Q: The target is a P27 family phage terminase small subunit from Gammaproteobacteria: MTESKVVPFKSARPPSELSSEARKLWSEILADYEIDDAGGLAMLRQLCETLDRLRECQKALKADGLTVKGYRGQPRPHPLLKTESECRRQMLACYRALNLDPLE

The starting design is a 76-residue minibinder: MEEFSESALQFAFEAEDEADDDYSAEALEAKNELLRSAARRLEEAIESSGSFSERLRRRLRLMVKFFLRLAGVDDE

The two are predicted to dock like this:
Amino acid sequence: MTESKVVPFKSARPPSELSSEARKLWSEILADYEIDDAGGLAMLRQLCETLDRLRECQKALKADGLTVKGYRGQPRPHPLLKTESECRRQMLACYRALNLDPLE
Amino acid sequence: MEEFSESALQFAFEAEDEADDDYSAEALEAKNELLRSAARRLEEAIESSGSFSERLRRRLRLMVKFFLRLAGVDDE
């Protein structure tokens, strides 16, 4: 029998694949917010995984610069700029969905 | 009290909207500056109020960290 159970707050561990920074974000949120339902924890996981994706984009942009060569050698925006924007949008959506606004 | 949180979220969403059609370096920097400004406003509110509860301070500091993370600010 499989039941959907509220995960005890102190036993909700971050997914093991998260970076140390993303695991810190996970822990920081759970230290101040009682997120114990499966939907909320799935959203928290998505927020943290998206942070890791954002950091990969930011690292690549720092290494490559914000422009790359186009098909005629002209400067073009780095393709990860769009991905970075999508990651930010996703993180903001997750933040709102988790009701992390302290002013309720 | 609500104007701190909602104003910061509004700035963050406005940064995302302004960059929607423009993925240039200039659009990225404008978006980053809006996020840094939201974080700065939150930091100023935390510093200027002696009456915030410890719980509210922690949650506002979490928002500051969140916006700085979005803006690509390194801890290094």
């Amino acid at each position: 029998m499989t039941e959907s159970k509220v995960v005890p707050f102190k036993s909700a561990r971050p997914p093991s694949e998260l970076s140390s920074e993303a695991r810190k974000l996970w822990s920081e949120i759970l230290a101040d917010y009682e997120i114990d339902d499966a939907g909320g924890l799935a959203m928290l996981r998505q927020l943290c995984e998206t942070l890791d994706r954002l950091r990969e984009c930011q690292k690549a942009l720092k290494a490559d610069g914000l422009t790359v060569k186009g098909y005629r050698g002209q400067p073009r925006p780095h393709p990860l700029l769009k991905t970075e924007s999508e990651c930010r949008r996703q993180m903001l959506a997750c933040y709102r969905a988790l009701n992390l606004d302290p002013l309720e | 009290m609500e104007e701190f949180s909602e104003s910061a979220l509004q700035f963050a969403f406005e940064a995302e909207d302004e960059a929607d059609d423009d993925y240039s370096a200039e659009a990225l920097e404008a978006k980053n500056e809006l996020l840094r400004s939201a974080a700065r406003r939150l930091e100023e509110a935390i510093e200027s109020s002696g009456s915030f509860s410890e719980r509210l301070r922690r949650r506002l500091r979490l928002m500051v960290k969140f916006f700085l993370r979005l803006a690509g600010v390194d801890d290094e």

How does it sit?

A: Its third helix lies against target Leu25, Ile29, Met91, Leu92 and Tyr95, with salt bridges to Glu21, Glu28 and Asp32. Its first helix meets target Leu92 to Arg96, and its second reaches Leu66, Leu81 and Arg88. All structures and outcomes here are computed, not measured.

Q: Tell me whether p.Lys31Gln/p.Asn32Thr/p.Phe66Pro affects binding.

A: It seems to: predicted binding weakens greatly, leaving no reliable pose. Binder Asn32 originally hydrogen-bonds to target Arg88, and Phe66 rests against Leu47, Met91, Leu92 and Tyr95. Proline probably disrupts the third helix, though this trial cannot separate the substitutions.

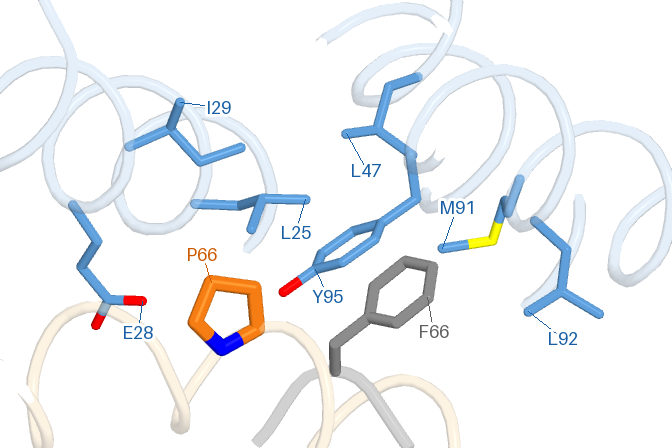
The p.Phe66Pro variant laid onto the earlier pose near target Met91, Leu92 and Tyr95, with the old side chain gray, the new orange and target residues blue. The close-ups each come from a single predicted structure, whose polar contacts are dashed; the text goes by what most predictions agree on, which may be fewer bonds.

Q: Will the target be bound less tightly after p.Leu56Gln/p.Arg58Lys/p.Arg59Ala?

A: Yes, less tightly, the model predicts. Lys58 preserves the salt bridge to target Asp32, but Gln56 only grazes Pro102, and Ala59 gives up contact with Asp32 and Tyr33. Thinner packing may be responsible.

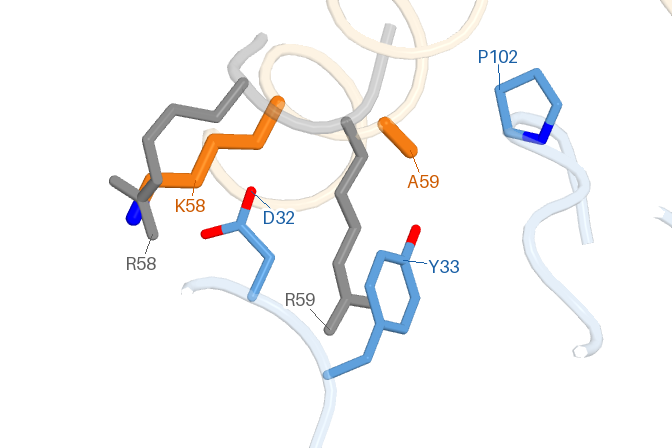
Substitutions p.Arg58Lys/p.Arg59Ala beside target Asp32, Tyr33 and Pro102.

Q: Does p.Met1Asp/p.Phe66Leu/p.Leu70Phe weaken or strengthen binding?

A: It greatly weakens predicted binding, and no dependable pose emerges. Binder Met1 originally touches target Leu103, while Phe66 and Leu70 share Met91 and Leu92. Which change matters is unresolved here.

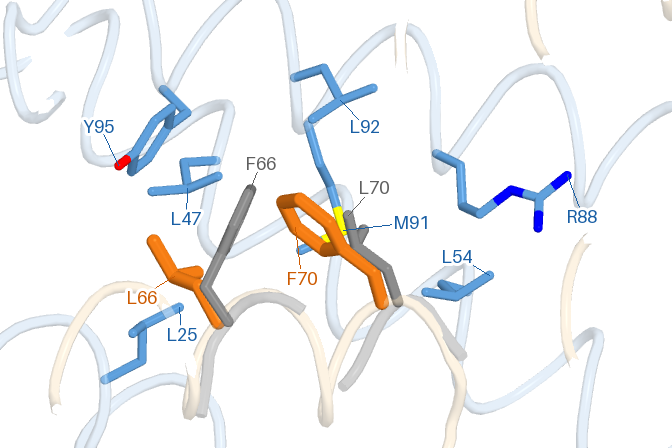
Substitutions p.Phe66Leu/p.Leu70Phe near target Met91, Leu92 and Tyr95.

Q: Tell me whether p.Ser5Val/p.Glu6Gln/p.Ser24Pro affects binding.

A: It doesn't appear to in the model. In these binder loops, Val5 still touches target Leu103, Gln6 removes a negative charge near Asp101, and Pro24 settles against Pro77 and Leu81. Binder Tyr23 meanwhile loses target Lys82.

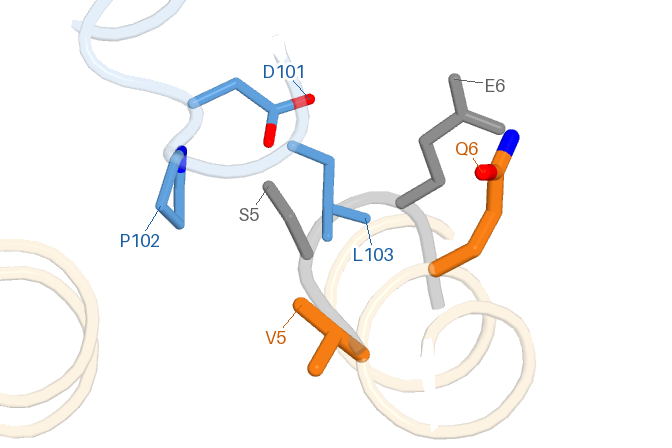
Substitutions p.Ser5Val/p.Glu6Gln near target Asp101, Pro102 and Leu103.

Q: Will the target be bound less tightly after p.Ser24Asp?

A: No, about as tightly, by prediction. Serine and aspartate both merely brush target Leu81.

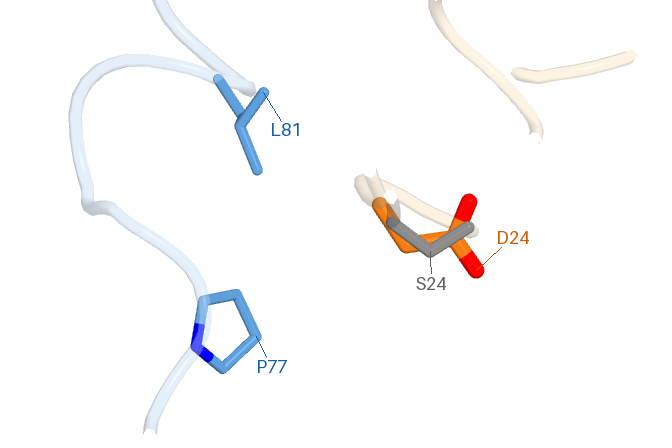
Substitution p.Ser24Asp near target Pro77 and Leu81.

Q: Does p.Glu6Asp weaken or strengthen binding?

A: Neither; predicted binding is steady. The shorter acid trades one like-charged neighbour, target Asp101, for another, Glu104.

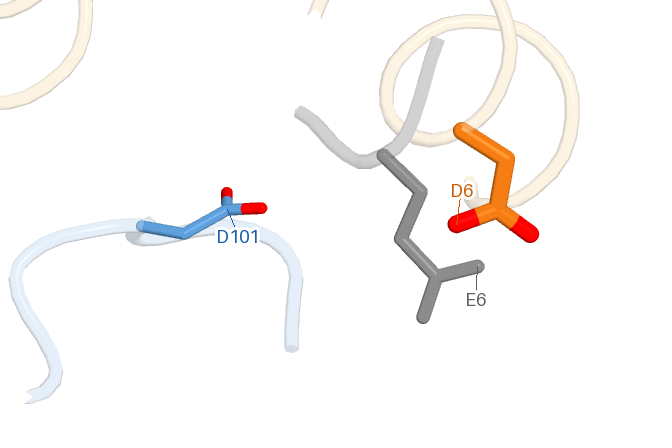
Substitution p.Glu6Asp near target Asp101.

Q: Tell me whether p.Arg59Val affects binding.

A: The predictions suggest not. Valine keeps the packing against target Asp32, Tyr33 and Pro102, and binder Arg55 takes over the hydrogen bond to the Asp32 backbone. The charge at position 59 therefore looks dispensable.

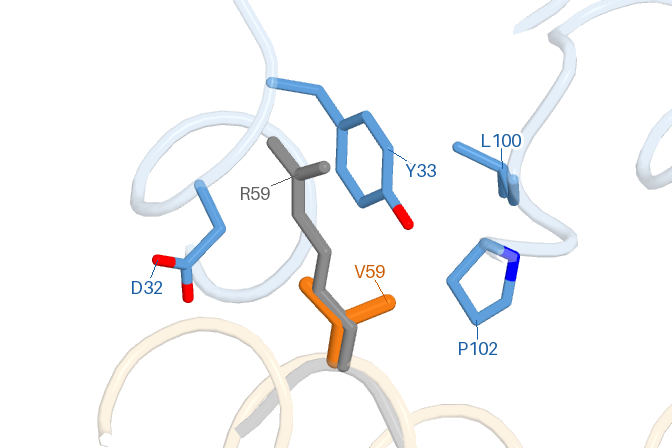
Substitution p.Arg59Val beside target Asp32, Tyr33 and Pro102.

Q: Will the target be bound less tightly after p.Arg69Asn?

A: Yes, less tightly in the model. Asparagine keeps target Leu51 and hydrogen-bonds to Arg55, but loses Leu25 and the salt bridges to Glu21 and Glu28. It is probably too short to span this site.

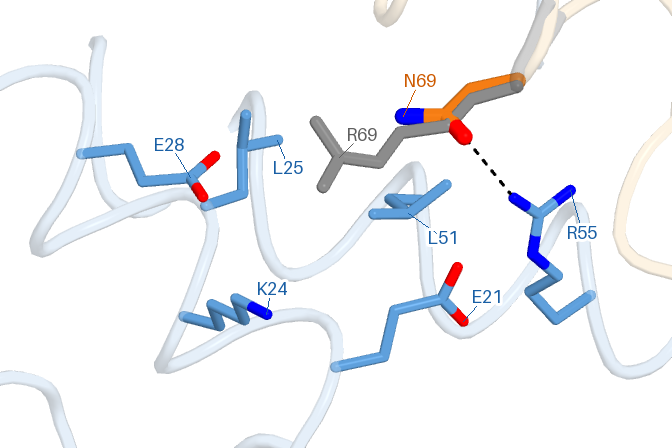
Substitution p.Arg69Asn among target Glu21, Leu25, Glu28, Leu51 and Arg55.

Q: Does p.Val73Asp weaken or strengthen binding?

A: Neither, by prediction. A glancing contact with target Arg55 becomes a backbone hydrogen bond, apparently worth little in the binder's tail.

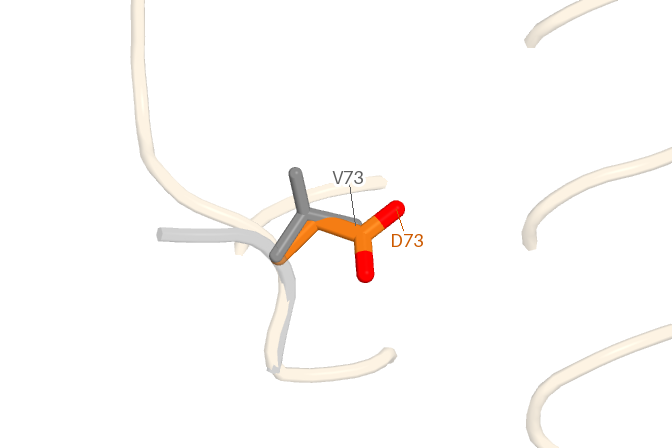
Substitution p.Val73Asp, with no target residue close enough to draw.

Q: Tell me whether p.Tyr23Ala affects binding.

A: Apparently not, as modelled. Alanine loses target Ser85 but still meets Leu81 and Lys82, so this loop seems not to need the ring.

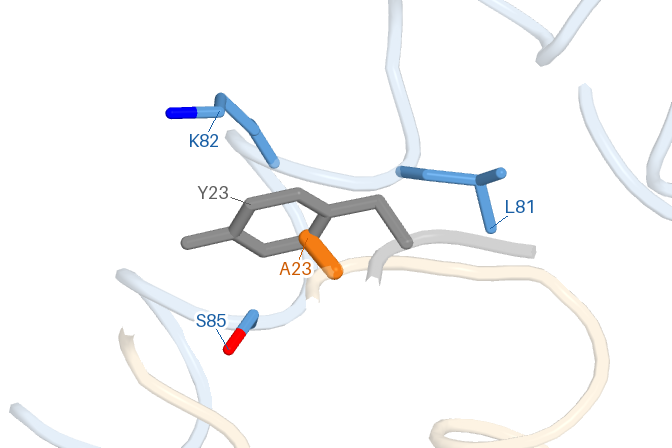
Substitution p.Tyr23Ala beside target Leu81, Lys82 and Ser85.

Q: Will the target be bound less tightly after p.Leu9Met?

A: No, predicted binding holds. Leucine touches target Tyr95, whereas methionine finds no lasting partner, and binder Leu28 loses target Leu66. Those contacts seem to contribute little here.

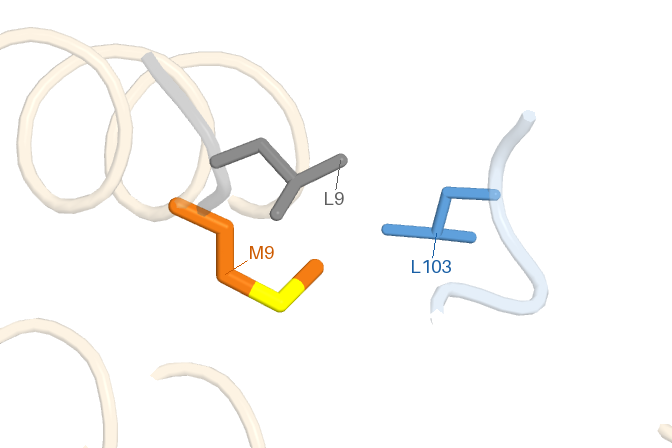
Substitution p.Leu9Met near target Leu103, with the old binder laid onto the new pose.

Q: Does p.Ala71Ser weaken or strengthen binding?

A: Neither; the prediction is steady. Both small residues skim target Gln58. Elsewhere, binder Leu56 gains target Leu103, while binder Arg69 loses its Glu21 salt bridge.

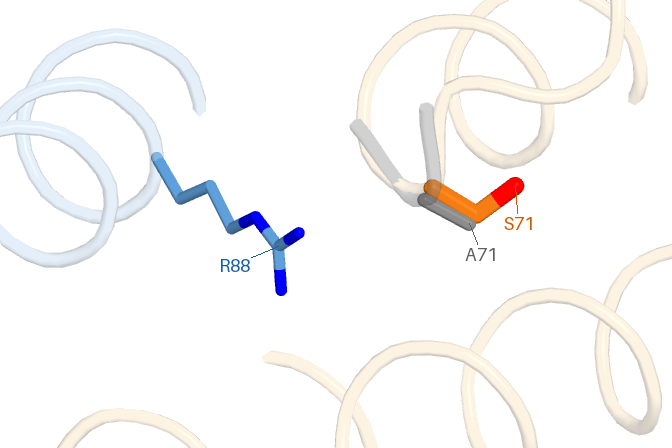
Substitution p.Ala71Ser near target Arg88.

Q: Tell me whether p.Leu9Val/p.Lys31Asp/p.Leu70Gln affects binding.

A: It seems to: predicted binding weakens. Val9 loses target Tyr95, and Asp31 hardly reaches Arg88. Gln70 gains Leu54 and backbone hydrogen bonds but loses Leu92. A polar amide beside target Met91 plausibly costs something, though it isn't tested alone.

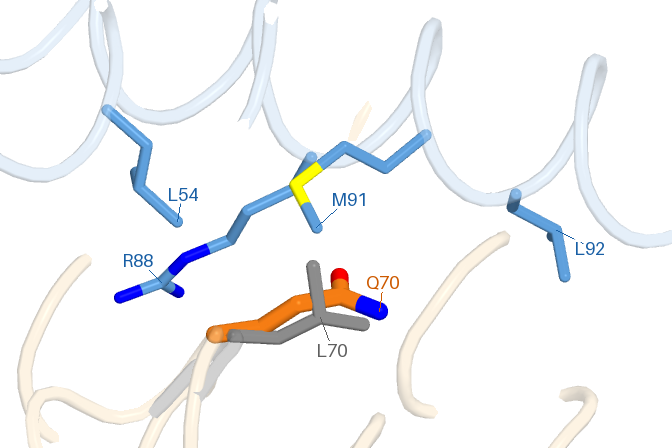
Substitution p.Leu70Gln among target Leu54, Arg88, Met91 and Leu92.

Q: Will the target be bound less tightly after p.Phe66Met/p.Arg69Trp/p.Gly72Lys?

A: Yes, far less tightly by prediction, with no trustworthy pose. Two heavily engaged third-helix residues change together with a glycine near target Arg55 and Gln58. Crowding is possible, but no contacts are available to show it.

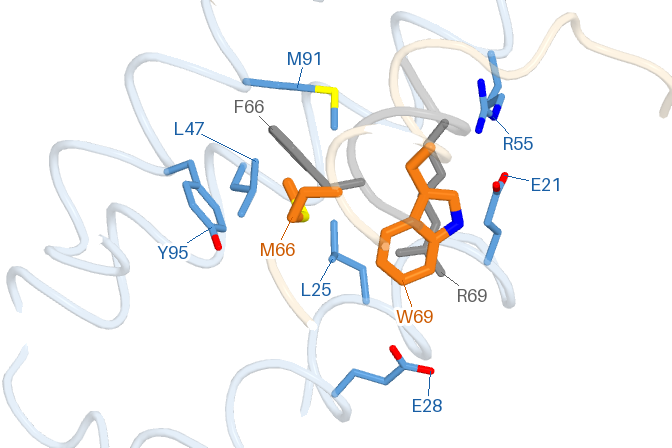
Substitutions p.Phe66Met/p.Arg69Trp near target Leu25, Arg55, Met91 and Tyr95.

Q: Does p.Phe66Leu alone weaken or strengthen binding?

A: It greatly strengthens predicted binding, becoming the best design so far. Leucine keeps only Tyr95 of phenylalanine's target partners, but binder Ser7 now hydrogen-bonds to target Asp101, and binder Leu9 and Gln10 engage Arg96. The smaller side chain may let the binder seat differently. Its earlier poor showing thus seems tied to the accompanying p.Met1Asp/p.Leu70Phe.

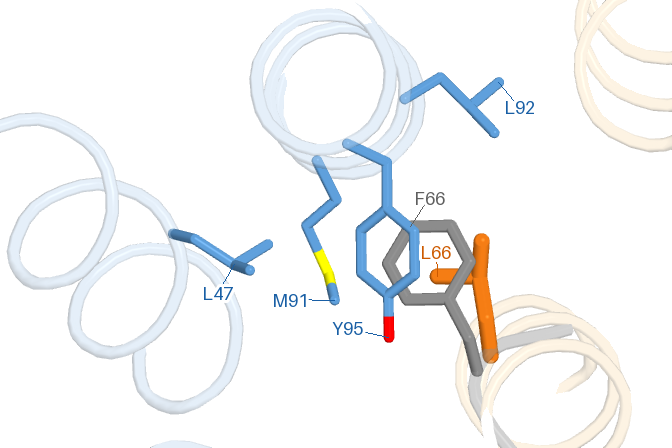
Substitution p.Phe66Leu near target Leu47, Met91, Leu92 and Tyr95.

Q: With Leu66 carried forward, tell me whether p.Phe4His/p.Glu16Gly/p.Lys31Arg affects binding.

A: It seems to: modelled binding weakens. His4 loses target Leu103. Gly16 forfeits a hydrogen bond to target Ser85 and a salt bridge to Arg88, and may loosen the first helix. Arg31 pairs with target Glu84 but sits near the like-charged Arg88. Losing Glu16 is a plausible cause, though not an isolated one.

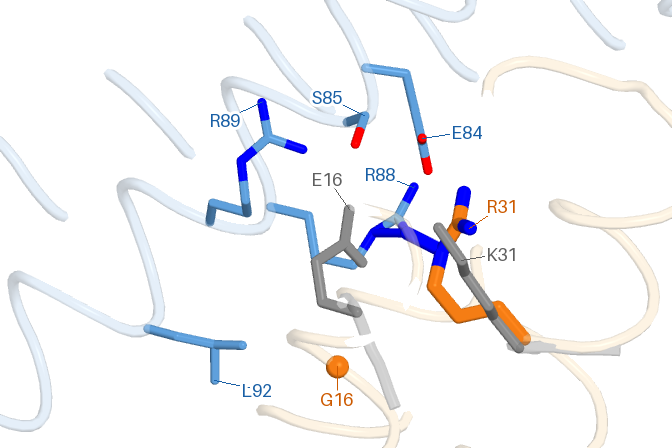
Substitutions p.Glu16Gly/p.Lys31Arg near target Glu84, Ser85, Arg88 and Arg89.

Q: Will the target be bound less tightly after p.Asp17Glu?

A: No, about equally tightly in the model. The salt bridge to target Arg89 disappears, while binder Leu70 gains a backbone hydrogen bond to Gln58. That bridge looks expendable.

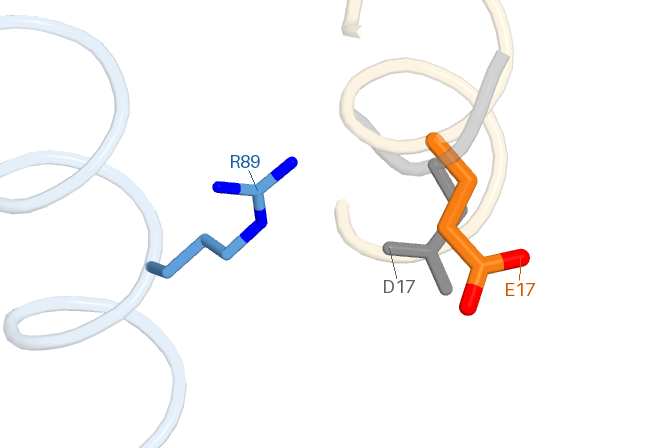
Substitution p.Asp17Glu near target Arg89.

Q: Does p.Ala8Tyr/p.Leu28His/p.Arg69Tyr weaken or strengthen binding?

A: It strengthens predicted binding, and all three are carried forward. Tyr8 adds packing against target Asp101, Pro102 and Leu103. His28 keeps target Leu66 and Leu81 while hydrogen-bonding to Glu84. Tyr69 gives up the Glu21 salt bridge but keeps Leu25 and Leu51, adds Met91 and removes a positive charge beside target Arg55. Reach may matter more than charge at position 69, although credit belongs to the group.

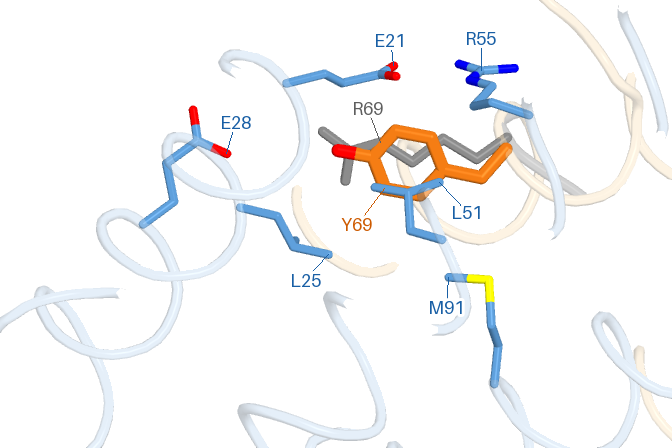
Substitution p.Arg69Tyr among target Glu21, Leu25, Leu51, Arg55 and Met91.

Q: Tell me whether p.Leu62Glu affects binding.

A: It seems to: predicted binding weakens sharply. Leucine lies against target Glu28, Ile29 and Tyr33. Glutamate loses the first two and brings its charge near Asp32, while binder Ser7 and Tyr8 let go of target Asp101. Repulsion and lost hydrophobic packing are the likely reasons.

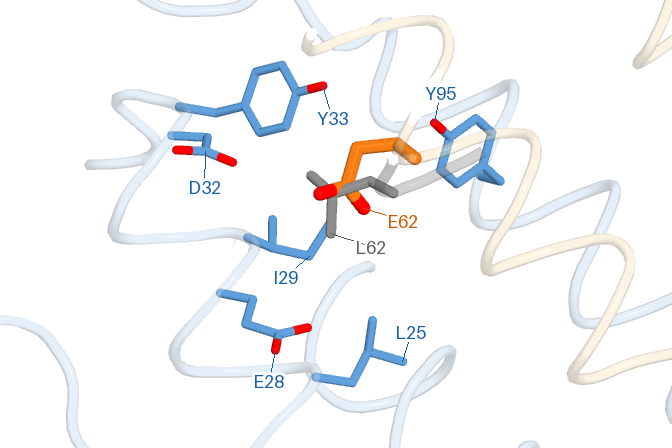
Substitution p.Leu62Glu near target Glu28, Ile29, Asp32 and Tyr33.

Q: Which design is best overall?

A: The one carrying p.Ala8Tyr/p.Leu28His/p.Phe66Leu/p.Arg69Tyr, with a confidently modelled interface and far better predicted binding than the start: MEEFSESYLQFAFEAEDEADDDYSAEAHEAKNELLRSAARRLEEAIESSGSFSERLRRRLRLMVKLFLYLAGVDDE

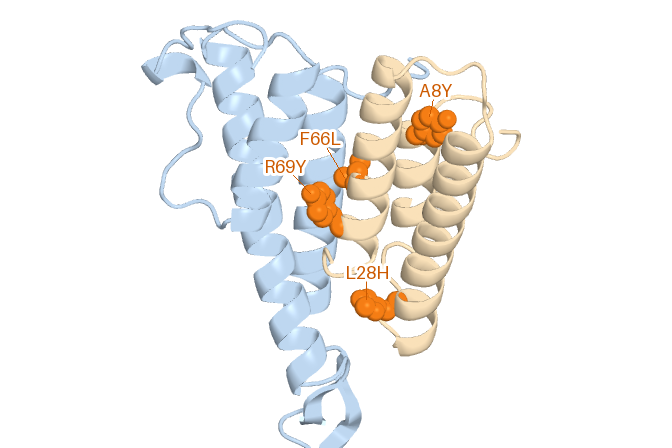
The final complex, with the target pale blue, the binder pale orange and side chains differing from the start as orange spheres.

Q: What does this target want from a binder?

A: The predictions favor a largely hydrophobic face on the third helix. The clearest evidence is for leucine over phenylalanine at binder position 66, against target Met91 and Tyr95, and leucine over glutamate at 62, against Ile29 and Tyr33. Position 69 seems to need a side chain long enough to reach target Leu25, such as tyrosine or arginine.

Grouped substitutions more tentatively favor binder Leu70 against target Leu92, Tyr8 along Asp101 to Leu103, Glu16 paired with Arg88, His28 beside Glu84, and packing around Pro102 from positions 56 and 59. Binder positions 6, 23, 24, 71 and 73 tolerate the changes tried.

The predictions argue against an acid at 62, a short polar residue at 69 and, less certainly, proline or glycine within the contacting helices.